# Side-chain changes in an antibody Fv designed against a bacterial HPr domain-containing protein

Target, an HPr domain-containing protein: MVKEIMLHSAEDLRQFMYLAMQSVEDIGVHTVEGKIADAKSILGLMALDYNKPVRVVTEDPHFLKQIDRWAE

Starting Fv: VH: QVQLVQSGAEVKKPGASVKVSCKASGYTFTDHFINWMRQAPGQGLEWMGWINPKSGFTTYADKFQGRVTFTLDTSISTAYMELSRLRSDDTAVYYCARTYVIDDLPLGFDIWGQGTLVTVSS VL: DVVMTQSPLSLPVTLGQPASISCRSSQSNPLLLELASFHWYLQKPGQSPQLLIYERSNRASGVPDRFSGSGSGTDFTLKISRVEAEDVGVYYCMQQLEDSATFGQGTKLEIK

The predicted pose of the binder on its target:
């Protein structure tokens, strides 16, 4: 399952990571350049470019609903 | 009333293990992380790590990795911290605290247990 | 890795006078510093710590408005506009990230 989102600030990223850590499922964040990070890894997420939308890939439907606040 | 109530004081020998309990009441246990801290006599606070009661995800501070284990019994809203291979410098008051959360942001620790003195002596 | 440095470590103050405590993070990564949150705690004698200020400047529930927090970047300040007897104790700053938390060494506030 996939959802495209835009994270506009450090606060958005902090909220996103907190929600991801609540999930028992793996949550991947993919950039248009092909980089992939674990949503539960602060260092991994910091390496991504947030000037463009990112694709969130997970089997957690509840998490995908929670991140609708950032859907574009 | 939101509170965390910890188990009583412990006296241990070097090389033993100790398990401290932290029972939550007055809130939904799975909505907040449980953090563990310690404070040696006359010293400052030291963060040991946290556990997420919803997912079971744990984070341990590097200093304690390999010696500390956080566990849960969600049926009784209780978190546990077990510290193994005790030495005299593990003598401290151990605290649990829940993460303060506003709008899905973890913003410090708002409710603390009363503390559990663990004394390690020969 | 991160060290939170408080100044002063001992703070004798006259009742009714202001007090100020500084805290500095050694965090050198600007992205981690932006993602971090910063908090203040008071540990009164014989008690557990209590949250005073969360995220630099927000007072926790029940905390009097004579307490204020400020700061940006690596430098943070806790101020007490008029010290009361109940304010005696040890004040700790803390940096929090998703996977870590680090306390300062503490500042002992005493009435002189």
């Amino acid at each position: 399952m996939v959802k495209e989102i835009m994270l506009h600030s450090a606060e958005d990223l902090r909220q996103f990571m907190y929600l991801a850590m609540q999930s028992v499922e793996d949550i991947g964040v993919h950039t248009v350049e092909g980089k992939i990070a674990d949503a539960k890894s602060i260092l991994g997420l910091m390496a991504l470019d947030y000037n463009k939308p990112v694709r969130v890939v997970t089997e957690d439907p509840h998490f995908l609903k929670q991140i609708d606040r950032w859907a574009e | 009333q939101v509170q965390l109530v910890q188990s009583g004081a412990e006296v241990k020998k070097p090389g033993a293990s100790v398990k401290v309990s932290c029972k939550a009441s007055g809130y939904t246990f799975t909505d907040h992380f449980i953090n563990w801290m310690r404070q040696a006599p006359g010293q400052g606070l030291e963060w040991m790590g946290w556990i997420n009661p919803k997912s079971g995800f744990t984070t341990y501070a590097d200093k304690f990795q390999g010696r500390v284990t956080f566990t849960l019994d969600t049926s009784i809203s209780t978190a546990y911290m077990e510290l193994s291979r005790l030495r005299s410098d593990d003598t401290a008051v151990y605290y649990c605290a829940r993460t303060y959360v506003i709008d899905d942001l973890p913003l410090g620790f708002d409710i603390w247990g009363q503390g559990t003195l663990v004394t390690v002596s020969s | 890795d991160v060290v939170m440095t408080q100044s002063p470590l001992s703070l004798p103050v006259t009742l009714g006078q202001p007090a100020s405590i500084s805290c500095r993070s050694s965090q050198s990564n600007p992205l981690l510093l932006e993602l971090a949150s910063f908090h203040w705690y008071l540990q009164k004698p014989g008690q557990s710590p209590q949250l005073l200020i969360y995220e630099r400047s927000n007072r926790a529930s029940g905390v009097p408005d004579r307490f204020s927090g400020s700061g940006s970047g690596t430098d943070f300040t806790l101020k007490i506009s008029r010290v009361e007897a109940e304010d005696v104790g040890v004040y700790y700053c803390m940096q929090q990230l998703e996977d870590s938390a680090t306390f300062g060494q503490g500042t002992k506030l005493e009435i002189k």

Binder residues carry the prefix H: (heavy chain) or L: (light chain), target residues carry none, and numbering is sequential along each chain. All structures were predicted, and every binding outcome was inferred from them without measurement.

The site was largely helical. The heavy chain covered Tyr18, Leu19, Met21 and Gln22, and its CDR-H3 loop also reached Glu11, Arg14, Gln15 and Arg69. The light chain met Arg14 and a hydrophobic surface including Ala10, Leu13, Met17, Ile42 and Met46. Each trial was compared with the parent sequence, the best design up to that point, and only improvements were carried forward.

## Trial 1

L:Ser37Asp left predicted affinity about the same. The CDR-L1 serine had only grazed Arg14, whereas aspartate formed a salt bridge with it. A hydrogen bond from the H:Asp31 backbone to Tyr18 was lost, possibly offsetting the new charge pair.

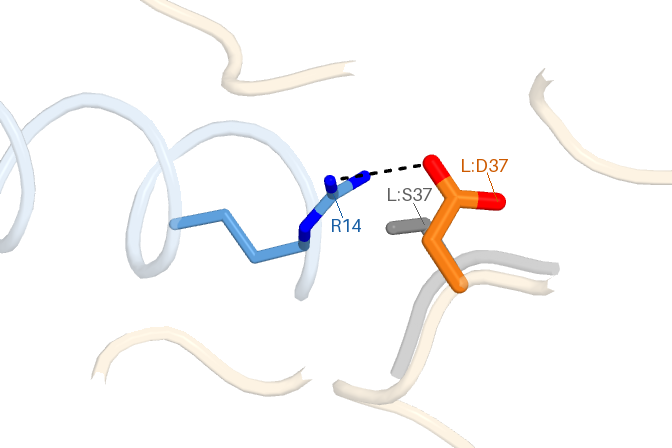
L:Ser37Asp beside Arg14, with the old side chain in gray, the new one in orange and the target in blue. Each close-up shows one of several predicted models, with close polar atoms joined by dashes; the text follows the consensus of the predictions, so the two can differ.

## Trial 2

H:Asp103Ile, H:Asp104Asn, L:Ala36Met and L:Ser37Thr were together disfavored by the calculation, and the complex could not be modelled reliably. In the parent sequence, the H:Asp103 backbone had hydrogen-bonded to Gln15, H:Asp104 had paired with Arg69, and both light-chain residues had skirted Arg14. Removing the charge opposite Arg69 was a plausible cause, but was not isolated.

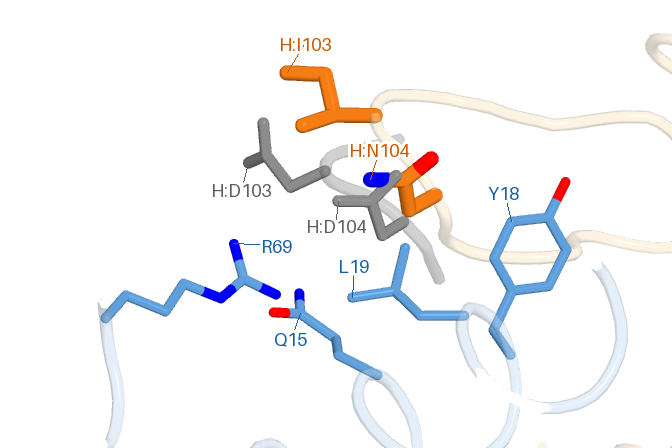
H:Asp104Asn and H:Asp103Ile with Gln15, Tyr18, Leu19 and Arg69.

## Trial 3

With H:Val101Tyr, H:Asp104Met, H:Leu105Asn and L:Leu35Val, predicted affinity decreased sharply. No dependable binding geometry emerged. The original CDR-H3 residues had spanned the helix from Glu11 to Leu19 and supplied the Arg69 salt bridge, while L:Leu35 had rested against Ala10, Leu13 and Ile42. The loss could not be assigned to any one change.

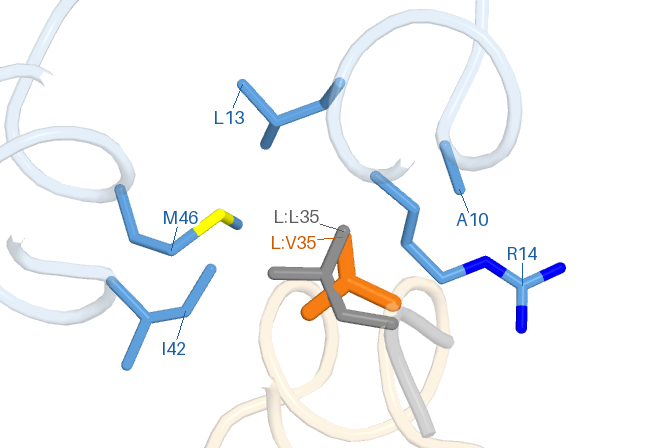
L:Leu35Val with Ala10, Leu13, Arg14, Ile42 and Met46.

## Trial 4

The predicted effect of H:Val101Leu was negative, and the placement of the Fv became uncertain. This CDR-H3 valine had packed against Tyr18. Leucine is also hydrophobic but is longer and branches farther from the backbone, so the result suggested limited room, consistent with the tyrosine-containing variant in trial 3.

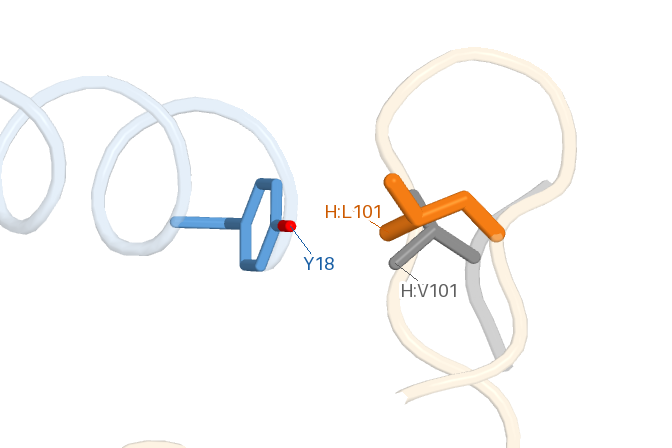
H:Val101Leu beside Tyr18.

## Trial 5

H:Asp104Gly was strongly disfavored by the calculation, which yielded no trustworthy complex. Aspartate had lain against Leu19 and formed the salt bridge with Arg69. Glycine has no side chain for either role and may also have loosened CDR-H3. The asparagine and methionine variants, although accompanied by other changes, likewise fitted a need for the carboxylate.

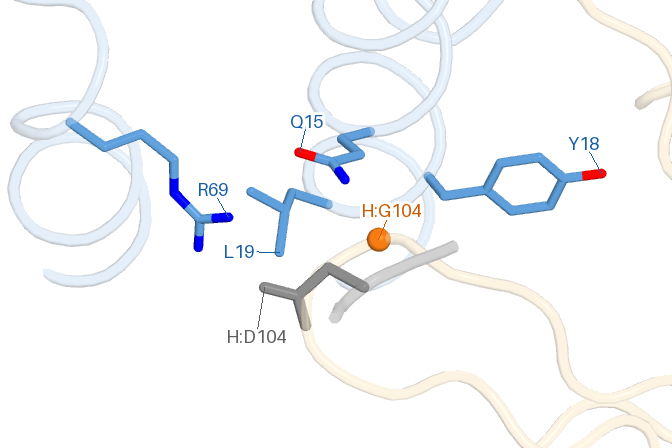
H:Asp104Gly with Gln15, Tyr18, Leu19 and Arg69.

## Trial 6

L:Leu31Ile had a neutral predicted effect. Isoleucine touched Met46 from CDR-L1 as leucine had, so rearranging a side chain of the same size reached nothing new. Elsewhere, H:Phe33 gained contact with Gln22, and the H:Asp31 backbone lost its hydrogen bond to Tyr18.

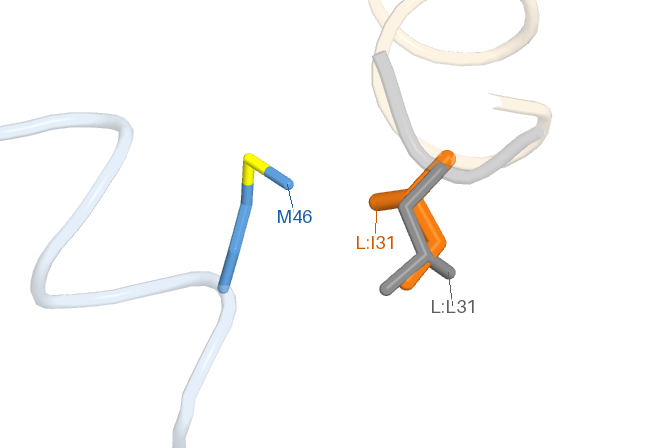
L:Leu31Ile beside Met46.

## Trial 7

H:Thr30Asn, H:Ser55Gly, L:Glu34Asp and L:Glu98Lys had a strongly negative predicted effect, leaving the bound arrangement unresolved. The original heavy-chain residues had lain at the edge of the site near Gln22, L:Glu34 had touched Ala10, and L:Glu98 had packed against Met17 and Met21. A lysine near Arg14 might have been repelled, but the charge reversal was not tested alone.

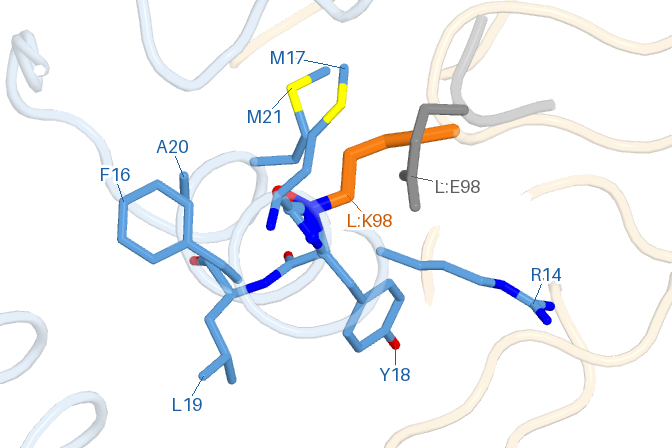
L:Glu98Lys with Arg14, Met17, Tyr18, Met21 and neighboring residues.

## Trial 8

With L:Leu31Phe, predicted affinity increased greatly, and the variant became the parent sequence. Leucine had reached only Met46, whereas phenylalanine also packed against Leu13 and Tyr50. The larger aromatic side chain probably filled a hydrophobic patch that neither leucine nor isoleucine could span. H:Lys54 also gained a hydrogen bond to Gln22.

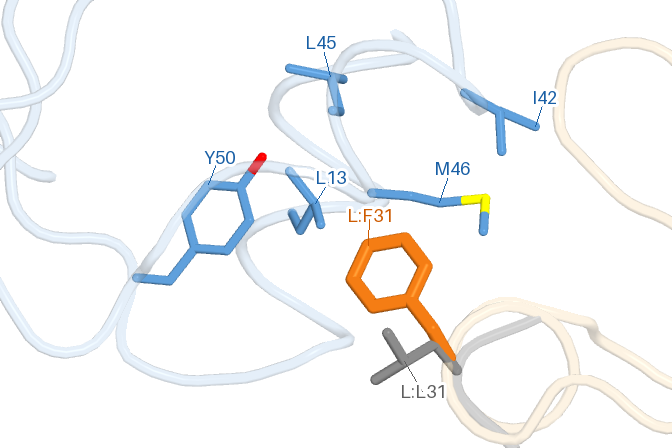
L:Leu31Phe with Leu13, Ile42, Leu45, Met46 and Tyr50.

## Trial 9

H:Leu105Asn was neither favored nor disfavored by the calculation. Leucine had lain across Glu11, Arg14 and Gln15. Asparagine kept the Gln15 contact and hydrogen-bonded to Glu11 and Arg14, while L:Leu35 lost contact with Ala10. On this polar surface, hydrogen bonding apparently substituted for packing, which made this change a less likely cause of the loss in trial 3.

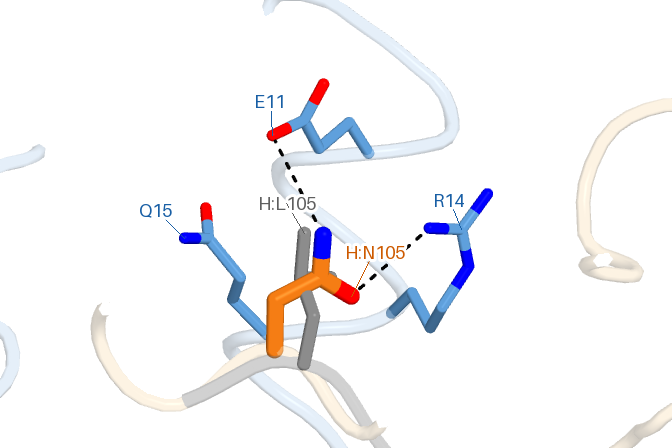
H:Leu105Asn with Glu11, Arg14 and Gln15.

## Trial 10

H:Asn52Val improved the modelled interface and was carried forward. The CDR-H2 asparagine had hydrogen-bonded to the Met21 backbone, whereas valine packed against Met21 and Gln22. H:Ser55 took over the backbone bond and, like H:Phe33, gained contact with Gln22, although H:Lys54 lost its hydrogen bond there. The benefit probably came from closer packing that still left the target backbone with a polar partner.

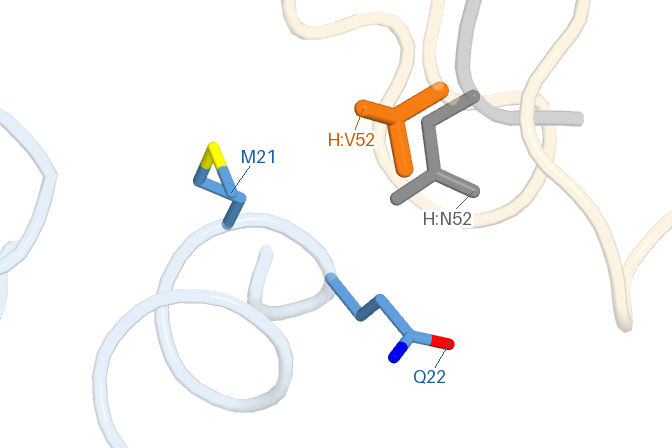
H:Asn52Val with Met21 and Gln22.

## Trial 11

After L:Glu98Gly, predicted affinity was essentially unchanged. The CDR-L3 glutamate had contacted Met17, Met21 and Ile42 and hydrogen-bonded to the Ile42 backbone. Glycine instead bonded to Tyr18 through its own backbone. H:Phe33 left Met21 and L:Asp99 left Ile42, but L:Ser37 gained a hydrogen bond to Arg14, so the new polar contacts may have balanced the losses.

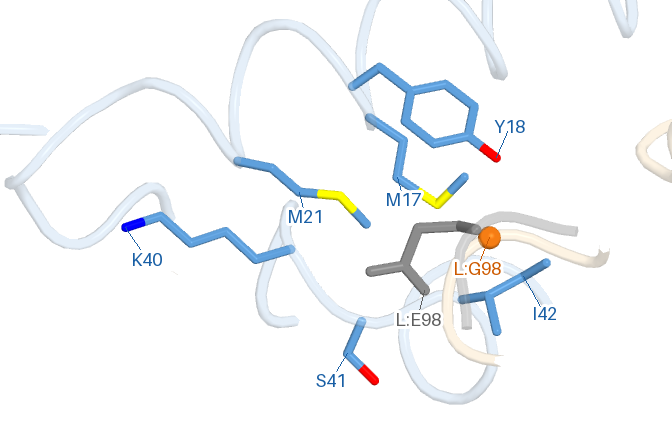
L:Glu98Gly with Met17, Tyr18, Met21, Lys40, Ser41 and Ile42.

## Trial 12

The combination of H:Phe33Pro, H:Phe57Asp, H:Tyr100Leu and L:Glu98Gln made little difference to predicted affinity. H:Pro33 kept Tyr18 but gave up Met21 and Gln22, while H:Asp57 stayed against Met21 and turned a Lys40 contact into a salt bridge. Neither residue at H:100 engaged the target steadily. L:Gln98 retained Met17 and Met21 but left Ile42 to hydrogen-bond with the Tyr18 backbone. Elsewhere, L:Leu35 gained Met17 and H:Trp50 lost Met21. These gains and losses may have cancelled.

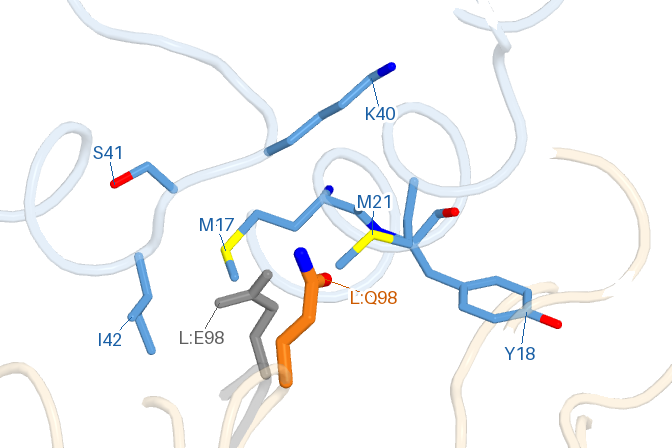
L:Glu98Gln with Met17, Tyr18, Met21, Lys40, Ser41 and Ile42.

## Trial 13

H:Phe33Pro, H:Tyr100Leu, L:Leu35Ile and L:Leu97Ile were jointly favored by the calculation, and all entered the parent sequence. H:Pro33 again kept only Tyr18, and H:Leu100 made no stable contact. L:Ile35 gave up Leu13 but preserved packing with Ala10, Arg14 and Ile42, along with its backbone hydrogen bond to Arg14.

Packing around Ile42 was redistributed: L:Ile97 only brushed it where leucine had packed, L:Glu98 and L:Asp99 no longer rested against it, and L:Phe31 now reached it. L:Glu98 also gained Arg14. This rearrangement may have helped, but no single change could be credited.

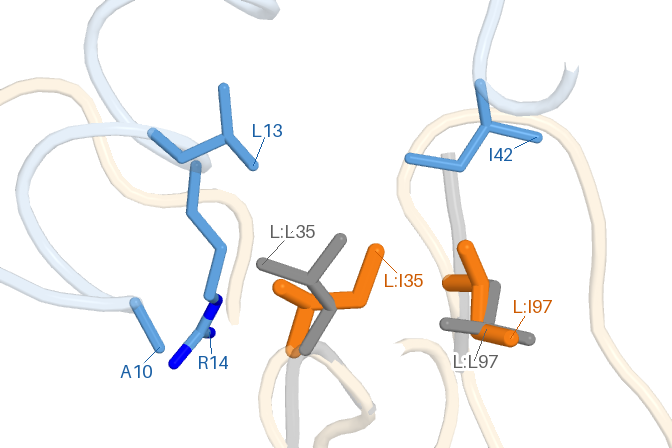
L:Leu35Ile and L:Leu97Ile with Ala10, Leu13, Arg14 and Ile42.

## Trial 14

With H:Lys54Gln, predicted affinity held steady. Glutamine preserved the packing of this CDR-H2 position against Gln22 and added a hydrogen bond to it. Such a bond may yield little when water can satisfy both partners equally well.

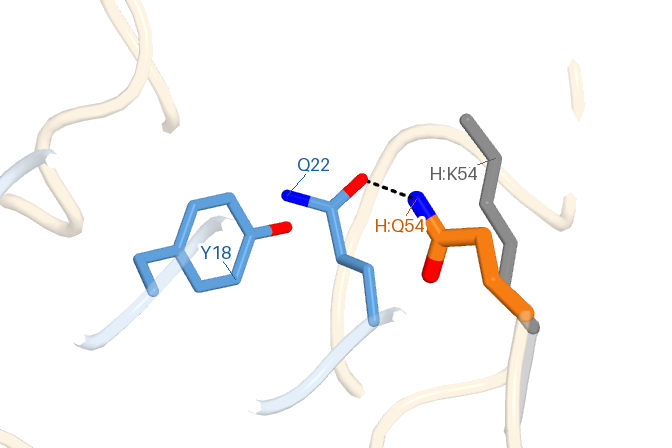
H:Lys54Gln with Tyr18 and Gln22.

## Trial 15

The predicted effect of H:Asp103Thr was neutral. Both residues hydrogen-bonded to Gln15 through their own backbone, which probably explained why the carboxylate was dispensable here, unlike that of neighboring H:Asp104.

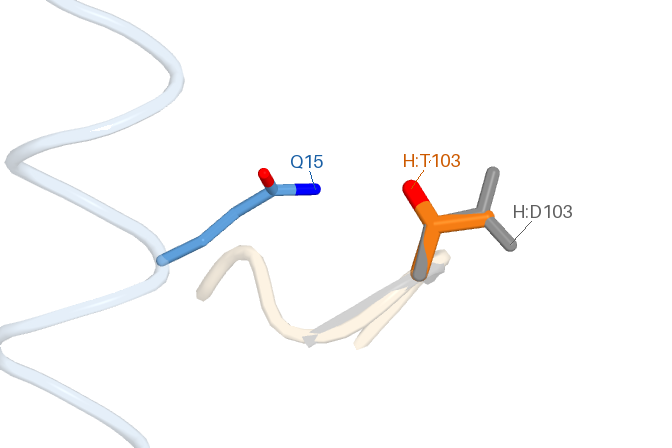
H:Asp103Thr beside Gln15.

## Trial 16

With H:Pro33Tyr, H:Pro106Ile, L:Asn29Ser and L:Phe31Leu, the modelled interface deteriorated markedly. Both heavy-chain replacements still touched Tyr18, while L:Ser29 lost a marginal contact with Met46. L:Leu31 kept Met46 but no longer reached Leu13 or Ile42. In addition, H:Trp50 lost Tyr18, and L:Glu98 lost Arg14 and Met21. Trial 8 pointed to the missing aromatic ring as a likely contributor, although replacing the prolines may also have altered the loops.

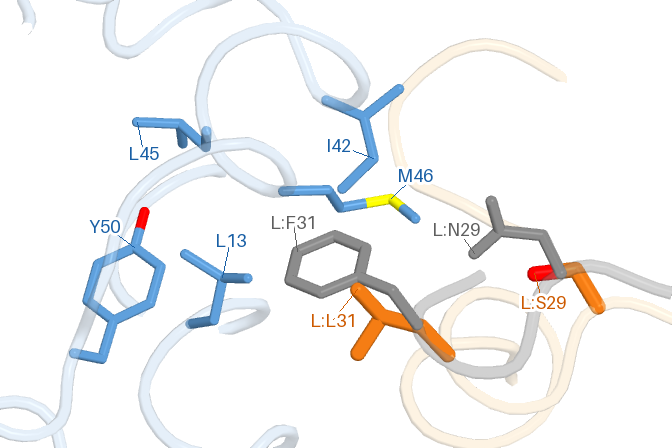
L:Phe31Leu and L:Asn29Ser with Leu13, Ile42, Leu45, Met46 and Tyr50.

## Trial 17

H:Leu105Val did not appreciably alter predicted affinity. The shorter valine kept Gln15 but lost leucine's contacts with Glu11 and Arg14. Together with trial 9, this suggested that the position tolerated differences in both size and polarity.

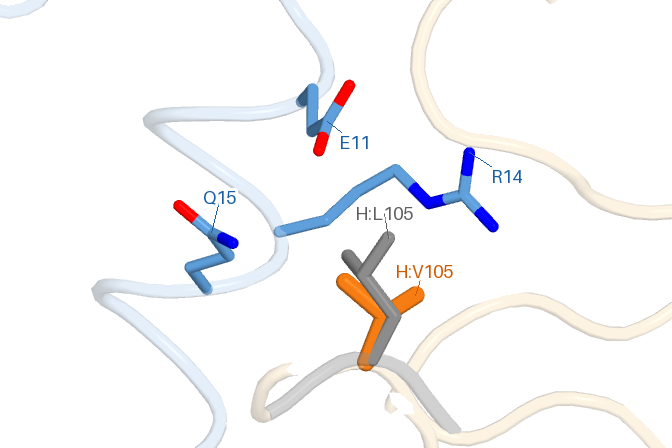
H:Leu105Val with Glu11, Arg14 and Gln15.

## Final design and preferences of the target

The best design was that of trial 13: VH: QVQLVQSGAEVKKPGASVKVSCKASGYTFTDHPINWMRQAPGQGLEWMGWIVPKSGFTTYADKFQGRVTFTLDTSISTAYMELSRLRSDDTAVYYCARTLVIDDLPLGFDIWGQGTLVTVSS VL: DVVMTQSPLSLPVTLGQPASISCRSSQSNPFLLEIASFHWYLQKPGQSPQLLIYERSNRASGVPDRFSGSGSGTDFTLKISRVEAEDVGVYYCMQQIEDSATFGQGTKLEIK

It carried H:Phe33Pro, H:Asn52Val, H:Tyr100Leu, L:Leu31Phe, L:Leu35Ile and L:Leu97Ile. The calculation strongly favored it over the starting Fv, and its interface was predicted with confidence.

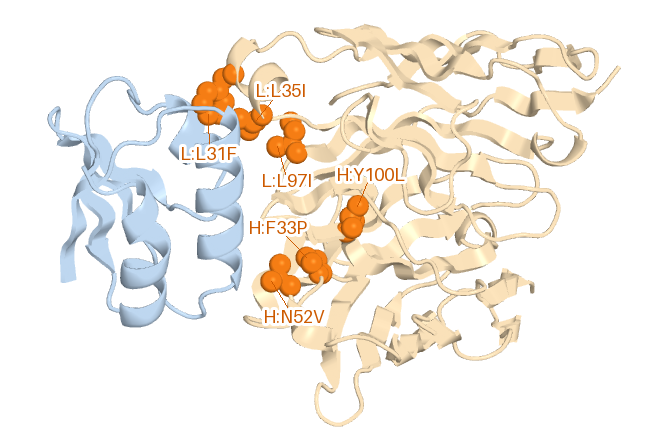
The final complex, with the target in pale blue, the binder in pale orange and side chains that differ from the start as orange spheres.

The predictions favored an aromatic side chain at L:31, where phenylalanine covered Leu13, Ile42 and Met46, and a compact hydrophobic one at H:52 against Met21 and Gln22, with H:Ser55 bonding to the Met21 backbone. They also favored keeping valine at H:101 beside Tyr18 and aspartate at H:104 opposite Arg69. In the final model, H:Pro33, H:Trp50 and H:Pro106 further surrounded Tyr18, while L:Glu55 and the L:Ile35 backbone held Arg14, although their separate contributions were not tested.

Single changes at H:54, H:103, H:105, L:37 and L:98 were tolerated, and new hydrogen bonds or salt bridges among them brought no predicted gain. The predictions argued against a smaller aliphatic residue at L:31, extra bulk at H:101 and loss of the acidic side chain at H:104, and, less certainly, against a positive charge at L:98.